# Substitutions in a minibinder against a DUF1573 protein

The target was a DUF1573 domain-containing protein from the Bacteroidota/Chlorobiota group.

Target sequence: MKKSLLLLALALGVSVSTYAQKAPKKGKKEVKKEVAAAPAVQGPSFEWEATNFDFGKIEQGKPQSHVFNFKNNGSEPIVITNAQASCGCTTPEWTKEPIAPGKSGFIKATYNAGSVGAFNKTVTVTANVPNSPVILTIKGEVLTKPAAPLAEPAK

Starting binder: MEELRRRIRRNMKSEETYREAVRILRRMAERRIALIAEGRGSESTKRYAMAALQTLDMGLPEEEIERYAEERLREYERLRREYEHHHQ

Computed backbone of the complex, before any changes:
């Protein structure tokens, strides 16, 4: 809060006691001690829900997506300038606008599931935080499609 | 430099979004440079200033940041004097 507000009140002839009387703090008994909320983080900061995701066993040829959600628990906007997958098999999408303090954003990773076998892929996120880049990880195992069923669907 | 800025611009939703991002990053860096020049900065202040500048691909050495901060401090002092005269 700017100290100018207090000086302005004095310059206008408004007494400080009037302000003190106007805002008596009630409920000090029921709020024996409201812990003053400490600032979460100074500057822009990611608060990720998780930075790793395991798709488990997935079917070949069916792309799978996961959304890595985060909140900006810092005091300034986050700007994401790039998200780069470790392979062409993974397609990232992300919040393009600056993310204001207290707001949420995302990185979505879509794995194409084209190759059979276990996978472990990353998305490297570049942003205006001191710990950039941030590494997000997806993993799982692509299984071959089962042999064609006796009644292969045509529709 | 030019290739990196071109990539950042392509990744943004629009030219307007890109300009907003640049404005935010510059403000972040300038605010912190001013604090450092006033002797109120911490190591965290320096890290965030560098993060903003690196995101803009400006790569300024610390001594140039300090010079820029001194110029900004001089301007801040001038504006503060004008505010005080206006509200006296």
């Amino acid at each position: 809060m700017k100290k100018s507000l207090l000086l302005l009140a004095l310059a206008l002839g408004v007494s400080v006691s009037t302000y003190a009387q106007k805002a008596p703090k009630k409920g000090k008994k029921e709020v024996k001690k409201e812990v003053a909320a400490a600032p979460a983080v100074q500057g822009p900061s990611f608060e990720w829900e998780a930075t790793n995701f395991d798709f488990g066993k997935i079917e070949q040829g069916k792309p799978q997506s996961h959304v890595f959600n985060f909140k900006n628990n810092g005091s300034e906007p986050i700007v994401i300038t790039n998200a780069q997958a470790s392979c062409g098999c993974t397609t990232p999408e992300w919040t393009k606008e600056p993310i204001a303090p207290g707001k949420s954003g995302f990185i979505k990773a879509t794995y194409n599931a084209g190759s059979v076998g276990a996978f472990n892929k990353t998305v490297t996120v570049t942003a205006n935080v001191p710990n950039s880049p941030v590494i997000l990880t997806i993993k799982g195992e692509v299984l071959t499609k089962p042999a064609a069923p006796l009644a292969e669907p045509a529709k | 430099m030019e290739e990196l800025r071109r990539r950042i611009r392509r990744n943004m939703k629009s030219e307007e979004t890109y300009r907003e991002a640049v404005r935010i990053l510059r403000r972040m860096a300038e605010r912190r440079i001013a604090l450092i020049a006033e002797g109120r900065g911490s190591e965290s202040t320096k890290r965030y200033a560098m993060a903003a500048l690196q995101t803009l691909d400006m790569g300024l050495p610390e001594e140039e940041i300090e010079r820029y901060a001194e110029e900004r401090l001089r301007e801040y002092e001038r504006l503060r004097r004008e505010y005080e005269h206006h509200h006296q």

All structures here were predicted, and every verdict on binding was computed from them rather than measured.

## Design 1: Arg7→Met + Arg32→Ala + Tyr48→Lys

These three binder substitutions weakened the modelled interaction relative to the starting sequence, the first parent. Arg32 had formed a salt bridge with target Glu76, while Arg7 only grazed target Asn82. Tyr48 had rested against target Gln42, Gly43, Pro44 and Pro130 and hydrogen-bonded to the Gln42 backbone. Losing the charge pair or the ring may have mattered, but the variant could not be placed reliably.

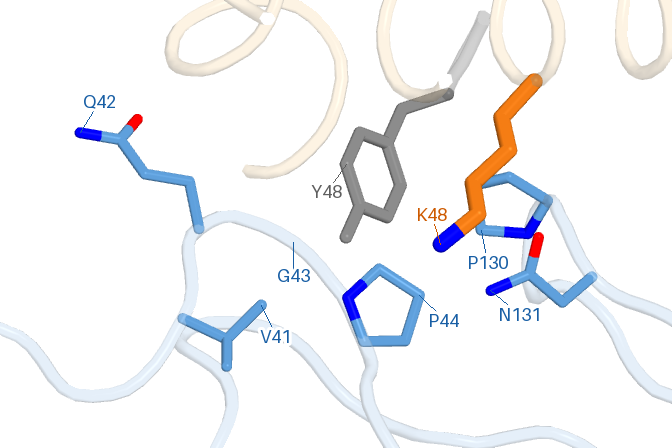
Tyr48→Lys overlaid on the parent's pose, with the old side chain gray, the new one orange and target residues, including Gln42, Pro44 and Pro130, blue. Throughout, dashed lines are the polar contacts of just the one model drawn; the text goes by what most predictions agree on, which may be fewer bonds.

## Design 2: Lys46→Tyr

The score was essentially unchanged, and the parent was kept. Although the binder shifted, neither side chain at this helix 3 position made steady contact with the target.

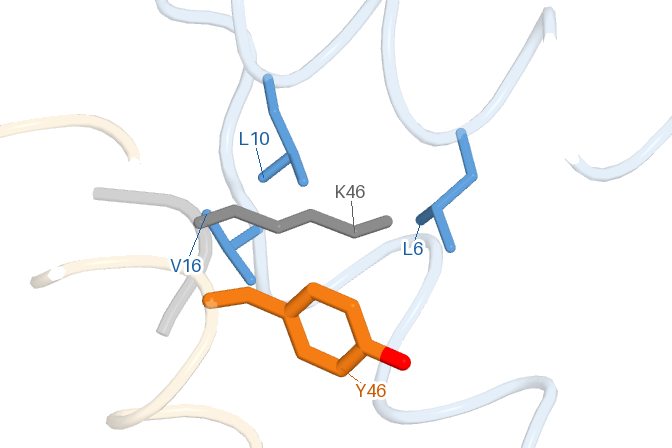
Lys46→Tyr near target Leu6, Leu10 and Val16, with the parent overlaid on the new pose.

## Design 3: Asn11→Trp

Tryptophan at this helix 1 position brought a predicted loss. Asn11 had hydrogen-bonded to target Asn82 and the Thr81 backbone while lying against target Trp94. No dependable pose emerged, but a bulky indole probably could not reproduce the small amide's bonding geometry.

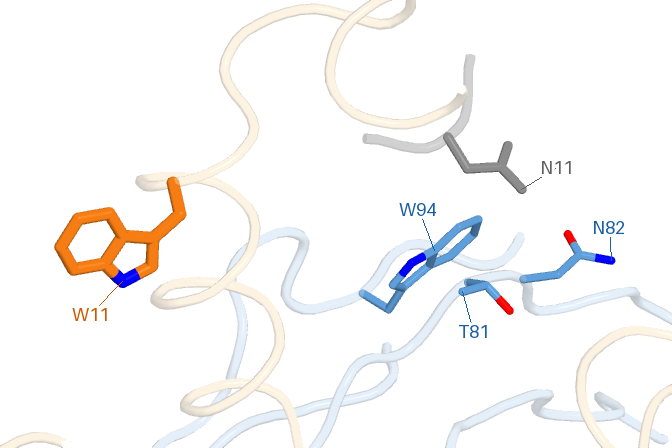
Asn11→Trp on the parent's pose, beside target Thr81, Asn82 and Trp94.

## Design 4: Asn11→Gln + Tyr48→Gln + Pro61→Asp

The modelled interface deteriorated, leaving the pose uncertain. Glutamine lengthened the side chain at 11, possibly misaligning its hydrogen bonds, and at 48 removed the ring beside target Pro44 and Pro130. Pro61 lay in a binder loop without steady target contact.

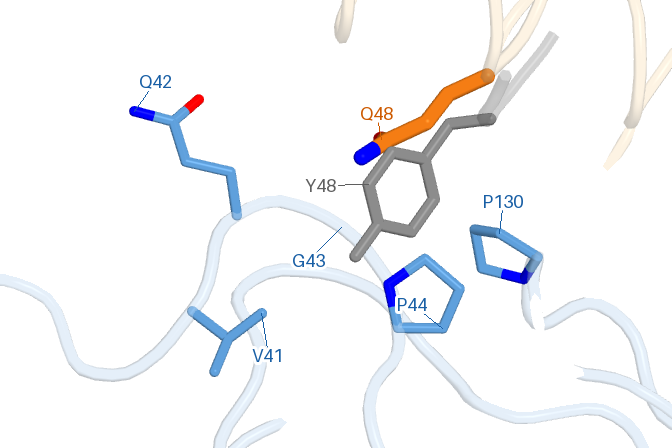
Tyr48→Gln on the parent's pose, near target Gln42, Pro44 and Pro130.

## Design 5: Lys46→Arg + Tyr76→Phe + Tyr83→His

This design was inferior by the score and had no reliable placement. None of the replaced residues, in helices 3 and 4, had steadily touched the target, so the contacts did not explain the result.

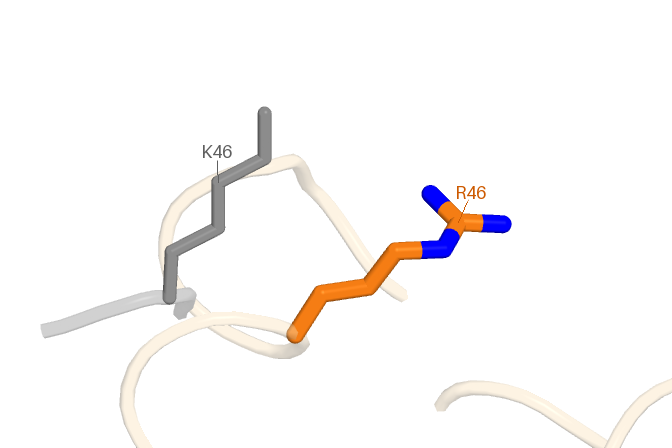
Lys46→Arg on the parent's pose, with no target residue close enough to draw.

## Design 6: Lys13→Val + Thr17→Val + Ile24→Val

Three valines made the modelled interaction weaker. Lys13 had formed a salt bridge with target Glu97, Thr17 had brushed the same loop, and Ile24 had packed against target Pro77 and Pro98. The new contacts were uncertain; shortening Ile24 was one plausible cost.

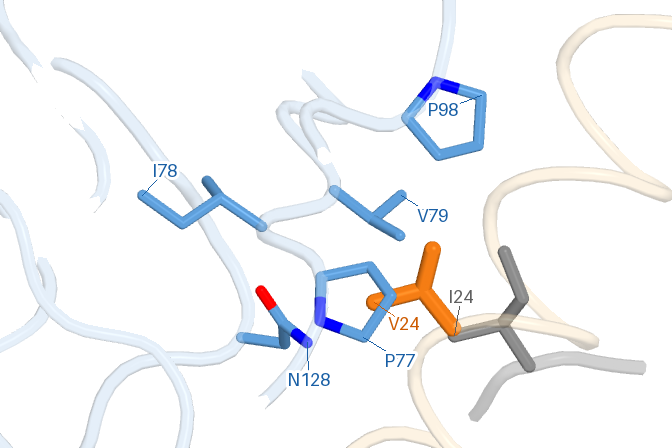
Ile24→Val on the parent's pose, near target Pro77, Val79 and Pro98.

## Design 7: Lys13→Gly

Glycine gave a predicted gain, and this design became the parent. In the loop between binder helices 1 and 2, it gave up lysine's packing against target Lys96 and Glu97, along with the salt bridge. The binder shifted, however, and its Asn11 gained a backbone hydrogen bond to target Lys96. Glycine allows unusual backbone angles, which may have let the loop settle more favorably.

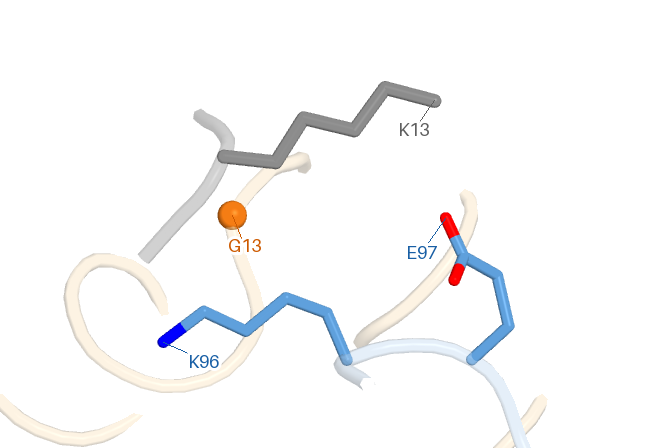
Lys13→Gly beside target Lys96 and Glu97.

## Design 8: Glu38→Tyr + Tyr48→Asn + Met58→Leu

Against the new parent, the modelled interface deteriorated sharply. Of the replaced residues, only Tyr48 had steadily engaged the target. Asparagine probably could not cover target Pro44 and Pro130 as the ring had, though no trustworthy pose was available to confirm this.

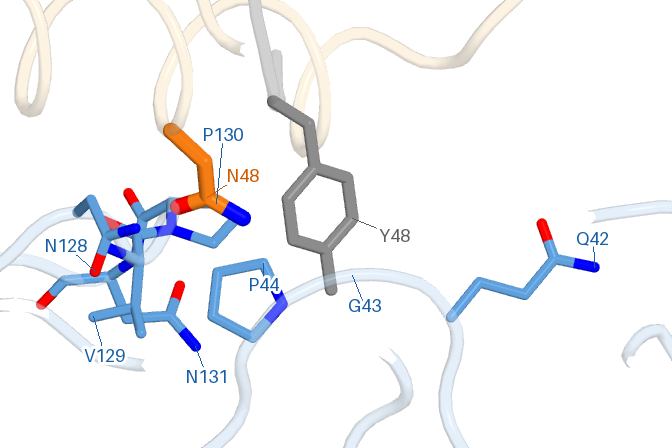
Tyr48→Asn on the parent's pose, near target Gln42, Pro44 and Pro130.

## Design 9: Ala21→Phe + Ile24→Val + Tyr76→Leu

A large predicted loss followed, with no settled pose. In helix 2, Ala21 had sat against target Val79, where phenylalanine may have been too large. Valine at 24 may also have loosened the packing against target Pro77 and Pro98.

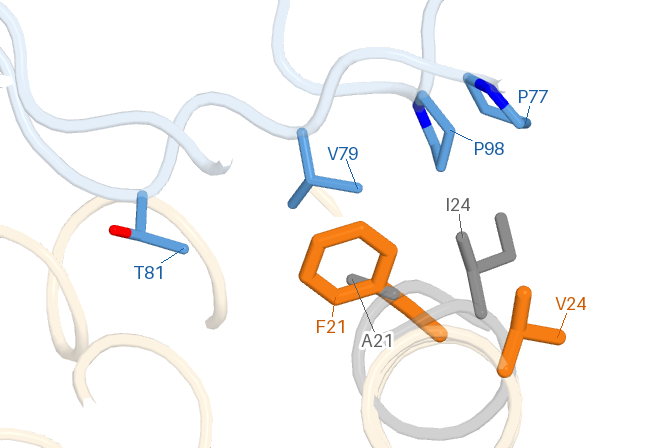
Ala21→Phe + Ile24→Val on the parent's pose, near target Pro77, Val79 and Pro98.

## Design 10: Tyr76→Leu

Alone, this substitution scored about level with the parent and was not retained. The pose moved, but neither residue held a steady target contact. This suggested that the helix 2 changes had caused the preceding loss.

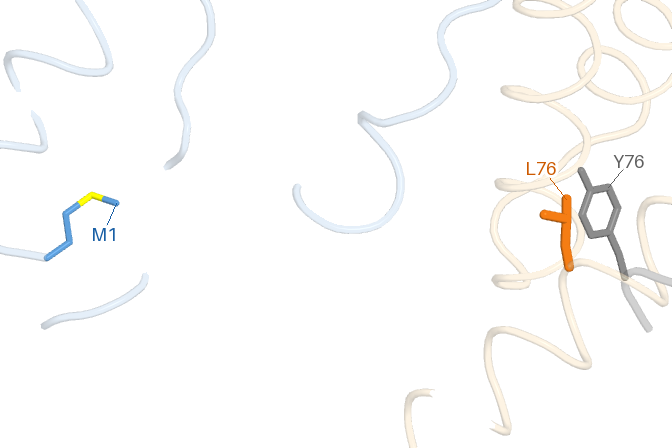
Tyr76→Leu with target Met1.

## Design 11: Thr17→Val + Tyr76→Phe + Tyr83→His

The modelled interaction became much weaker. In this parent, Thr17 had touched target Glu97 and Tyr83 had touched target Leu6. Valine may have suited the acidic neighbor poorly, and histidine offered leucine less nonpolar surface, but the variant's own contacts were unresolved.

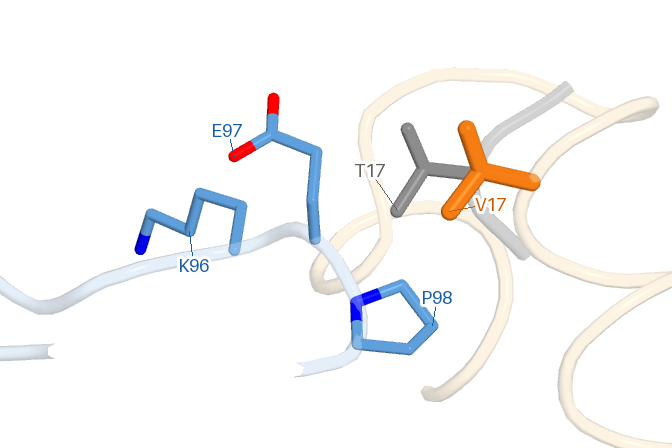
Thr17→Val on the parent's pose, beside target Lys96, Glu97 and Pro98.

## Design 12: Ile24→Val + Ala51→Arg + Leu79→Gly

By the score, this combination was far inferior, and its pose was doubtful. Ala51 had fitted against target Asn128 and Val129, perhaps leaving no room for arginine. Valine again trimmed the side chain facing the target prolines, while glycine at 79, a position without steady contact, could have destabilized helix 4.

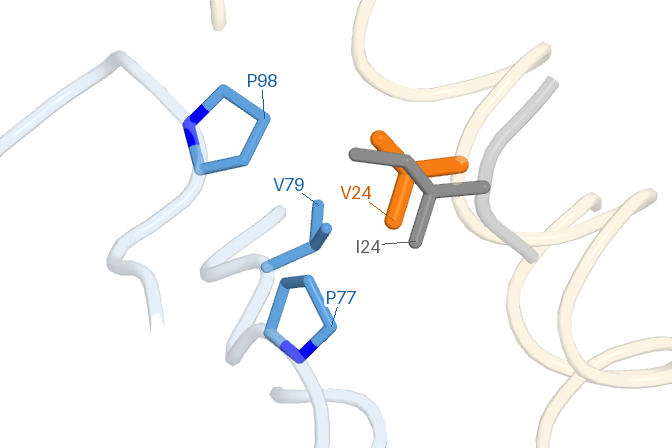
Ile24→Val near target Pro77, Val79 and Pro98.

## Design 13: Arg32→His + Tyr48→Gln + Glu82→Arg

The predicted loss was large, and the binder could not be positioned with confidence. Histidine, shorter and mostly neutral, was unlikely to preserve the salt bridge from Arg32 to target Glu76. The packing ring of Tyr48 disappeared too, whereas Glu82 had no steady contact to lose.

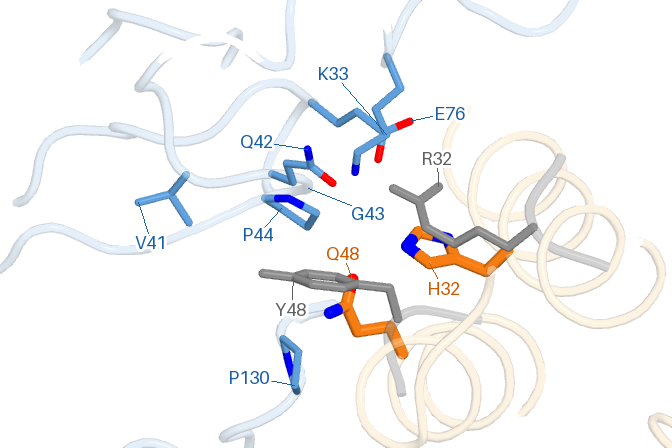
Arg32→His + Tyr48→Gln on the parent's pose, near target Pro44, Glu76 and Pro130.

## Design 14: Ile24→Lys + Arg31→Lys + Glu38→Ala

Here the modelled interface deteriorated greatly, without a clear pose. Lys24 would have brought a charge against nonpolar target Pro77 and Pro98. Lys31 kept its positive charge but perhaps lacked arginine's reach to target Glu76. Glu38 had made no lasting contact.

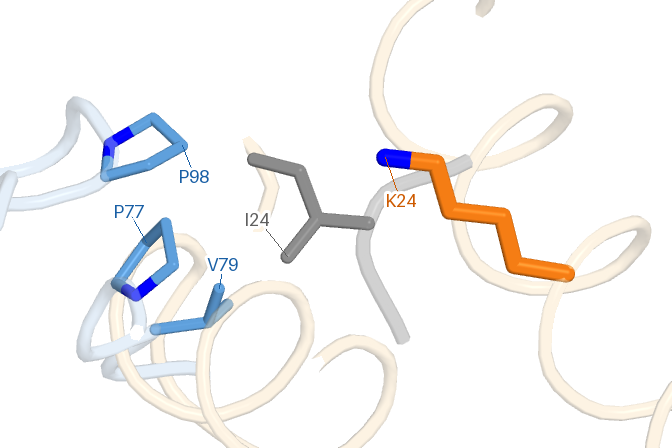
Ile24→Lys on the parent's pose, near target Pro77, Val79 and Pro98.

## Design 15: Lys46→Tyr + Asp57→Gln + Gly59→Leu

The modelled interaction grew much stronger, and this design, still carrying Gly13, became the parent. Three helix 3 positions that had lacked steady contacts all found partners in a shifted pose. Tyr46 lay against Leu12, Gly13 and Val16 of the target's N-terminal helix, Gln57 against target Leu5, and Leu59 against target Thr81.

Binder Ile36, Met50 and Ala51 also gained packing with target Leu12, Ala9 and Pro130, respectively. In exchange, Asn11 lost its hydrogen bonds to target Thr81 and Lys96, and binder Met12 lost contact with Thr81.

Removing two charges and adding nonpolar surface plausibly suited the hydrophobic target helix. No single substitution could be credited, and Lys46→Tyr alone had been neutral in the starting binder.

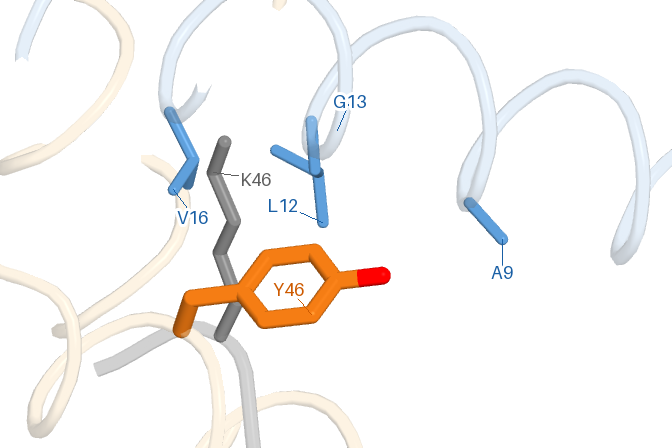
Lys46→Tyr near target Ala9, Leu12, Gly13 and Val16, with the previous parent overlaid on the new pose.

## Design 16: Leu25→Gln + Thr55→Glu + Arg72→Tyr

These changes produced a steep predicted loss. Leu25 and Thr55 had both packed against target Asn128, and Arg72 against target Leu8. Burying more polarity near Asn128 may have been costly, although the pose was unreliable and the three effects were inseparable.

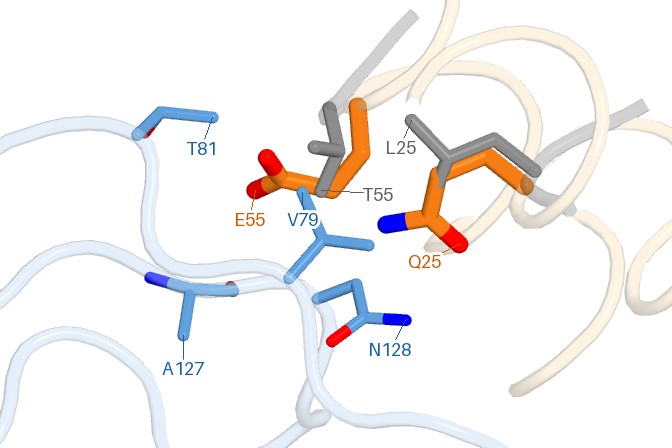
Leu25→Gln + Thr55→Glu on the parent's pose, near target Val79, Thr81 and Asn128.

## Design 17: Ser42→His

Histidine made no appreciable difference to the score, so the parent stood. Ser42, in a binder loop, had no steady partner, and His42 only skimmed target Tyr19. A hydrogen bond from binder Tyr76 to target Ser15 disappeared without evident cost.

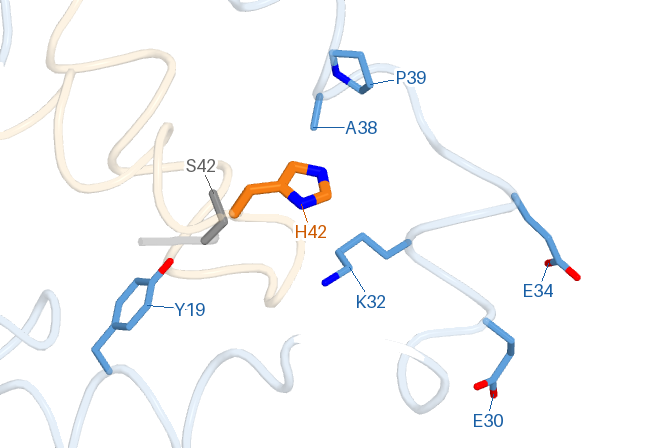
Ser42→His with target Tyr19 and other nearby target residues.

## What the predictions favor

Design 15 was best overall, far superior to the start by the score and with a confidently predicted interface. It carried Lys13→Gly + Lys46→Tyr + Asp57→Gln + Gly59→Leu.

Final binder: MEELRRRIRRNMGSEETYREAVRILRRMAERRIALIAEGRGSESTYRYAMAALQTLQMLLPEEEIERYAEERLREYERLRREYEHHHQ

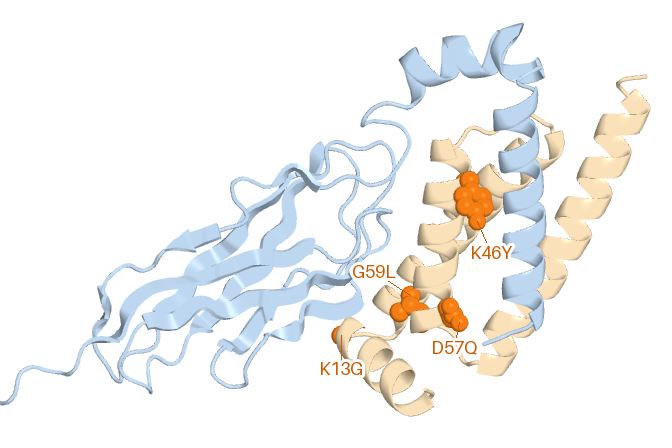
The final complex, with the target pale blue, the binder pale orange and side chains that differ from the start as orange spheres.

The predictions favored a binder covering two target surfaces. On the loop-rich surface, they favored asparagine at binder position 11 for target Asn82, isoleucine at 24 for target Pro77 and Pro98, arginines at 31 and 32 for target Glu76, and tyrosine at 48 for target Pro44 and Pro130. Small residues suited positions 21 and 51, and glycine the loop at 13. Of these positions, only 11 and 13 were tested singly.

Along the target's N-terminal helix, the preferred binder offered uncharged packing from Ile36, Tyr46, Met50 and Gln57. Helix 4 added Leu73 and Tyr76, plus glutamates bonding to target Lys2 and Ser4.

The predictions argued against tryptophan at 11 and against combinations that enlarged the interface alanines, shortened or charged Ile24, removed the Tyr48 ring, replaced the arginines facing target Glu76, or added polarity beside target Asn128.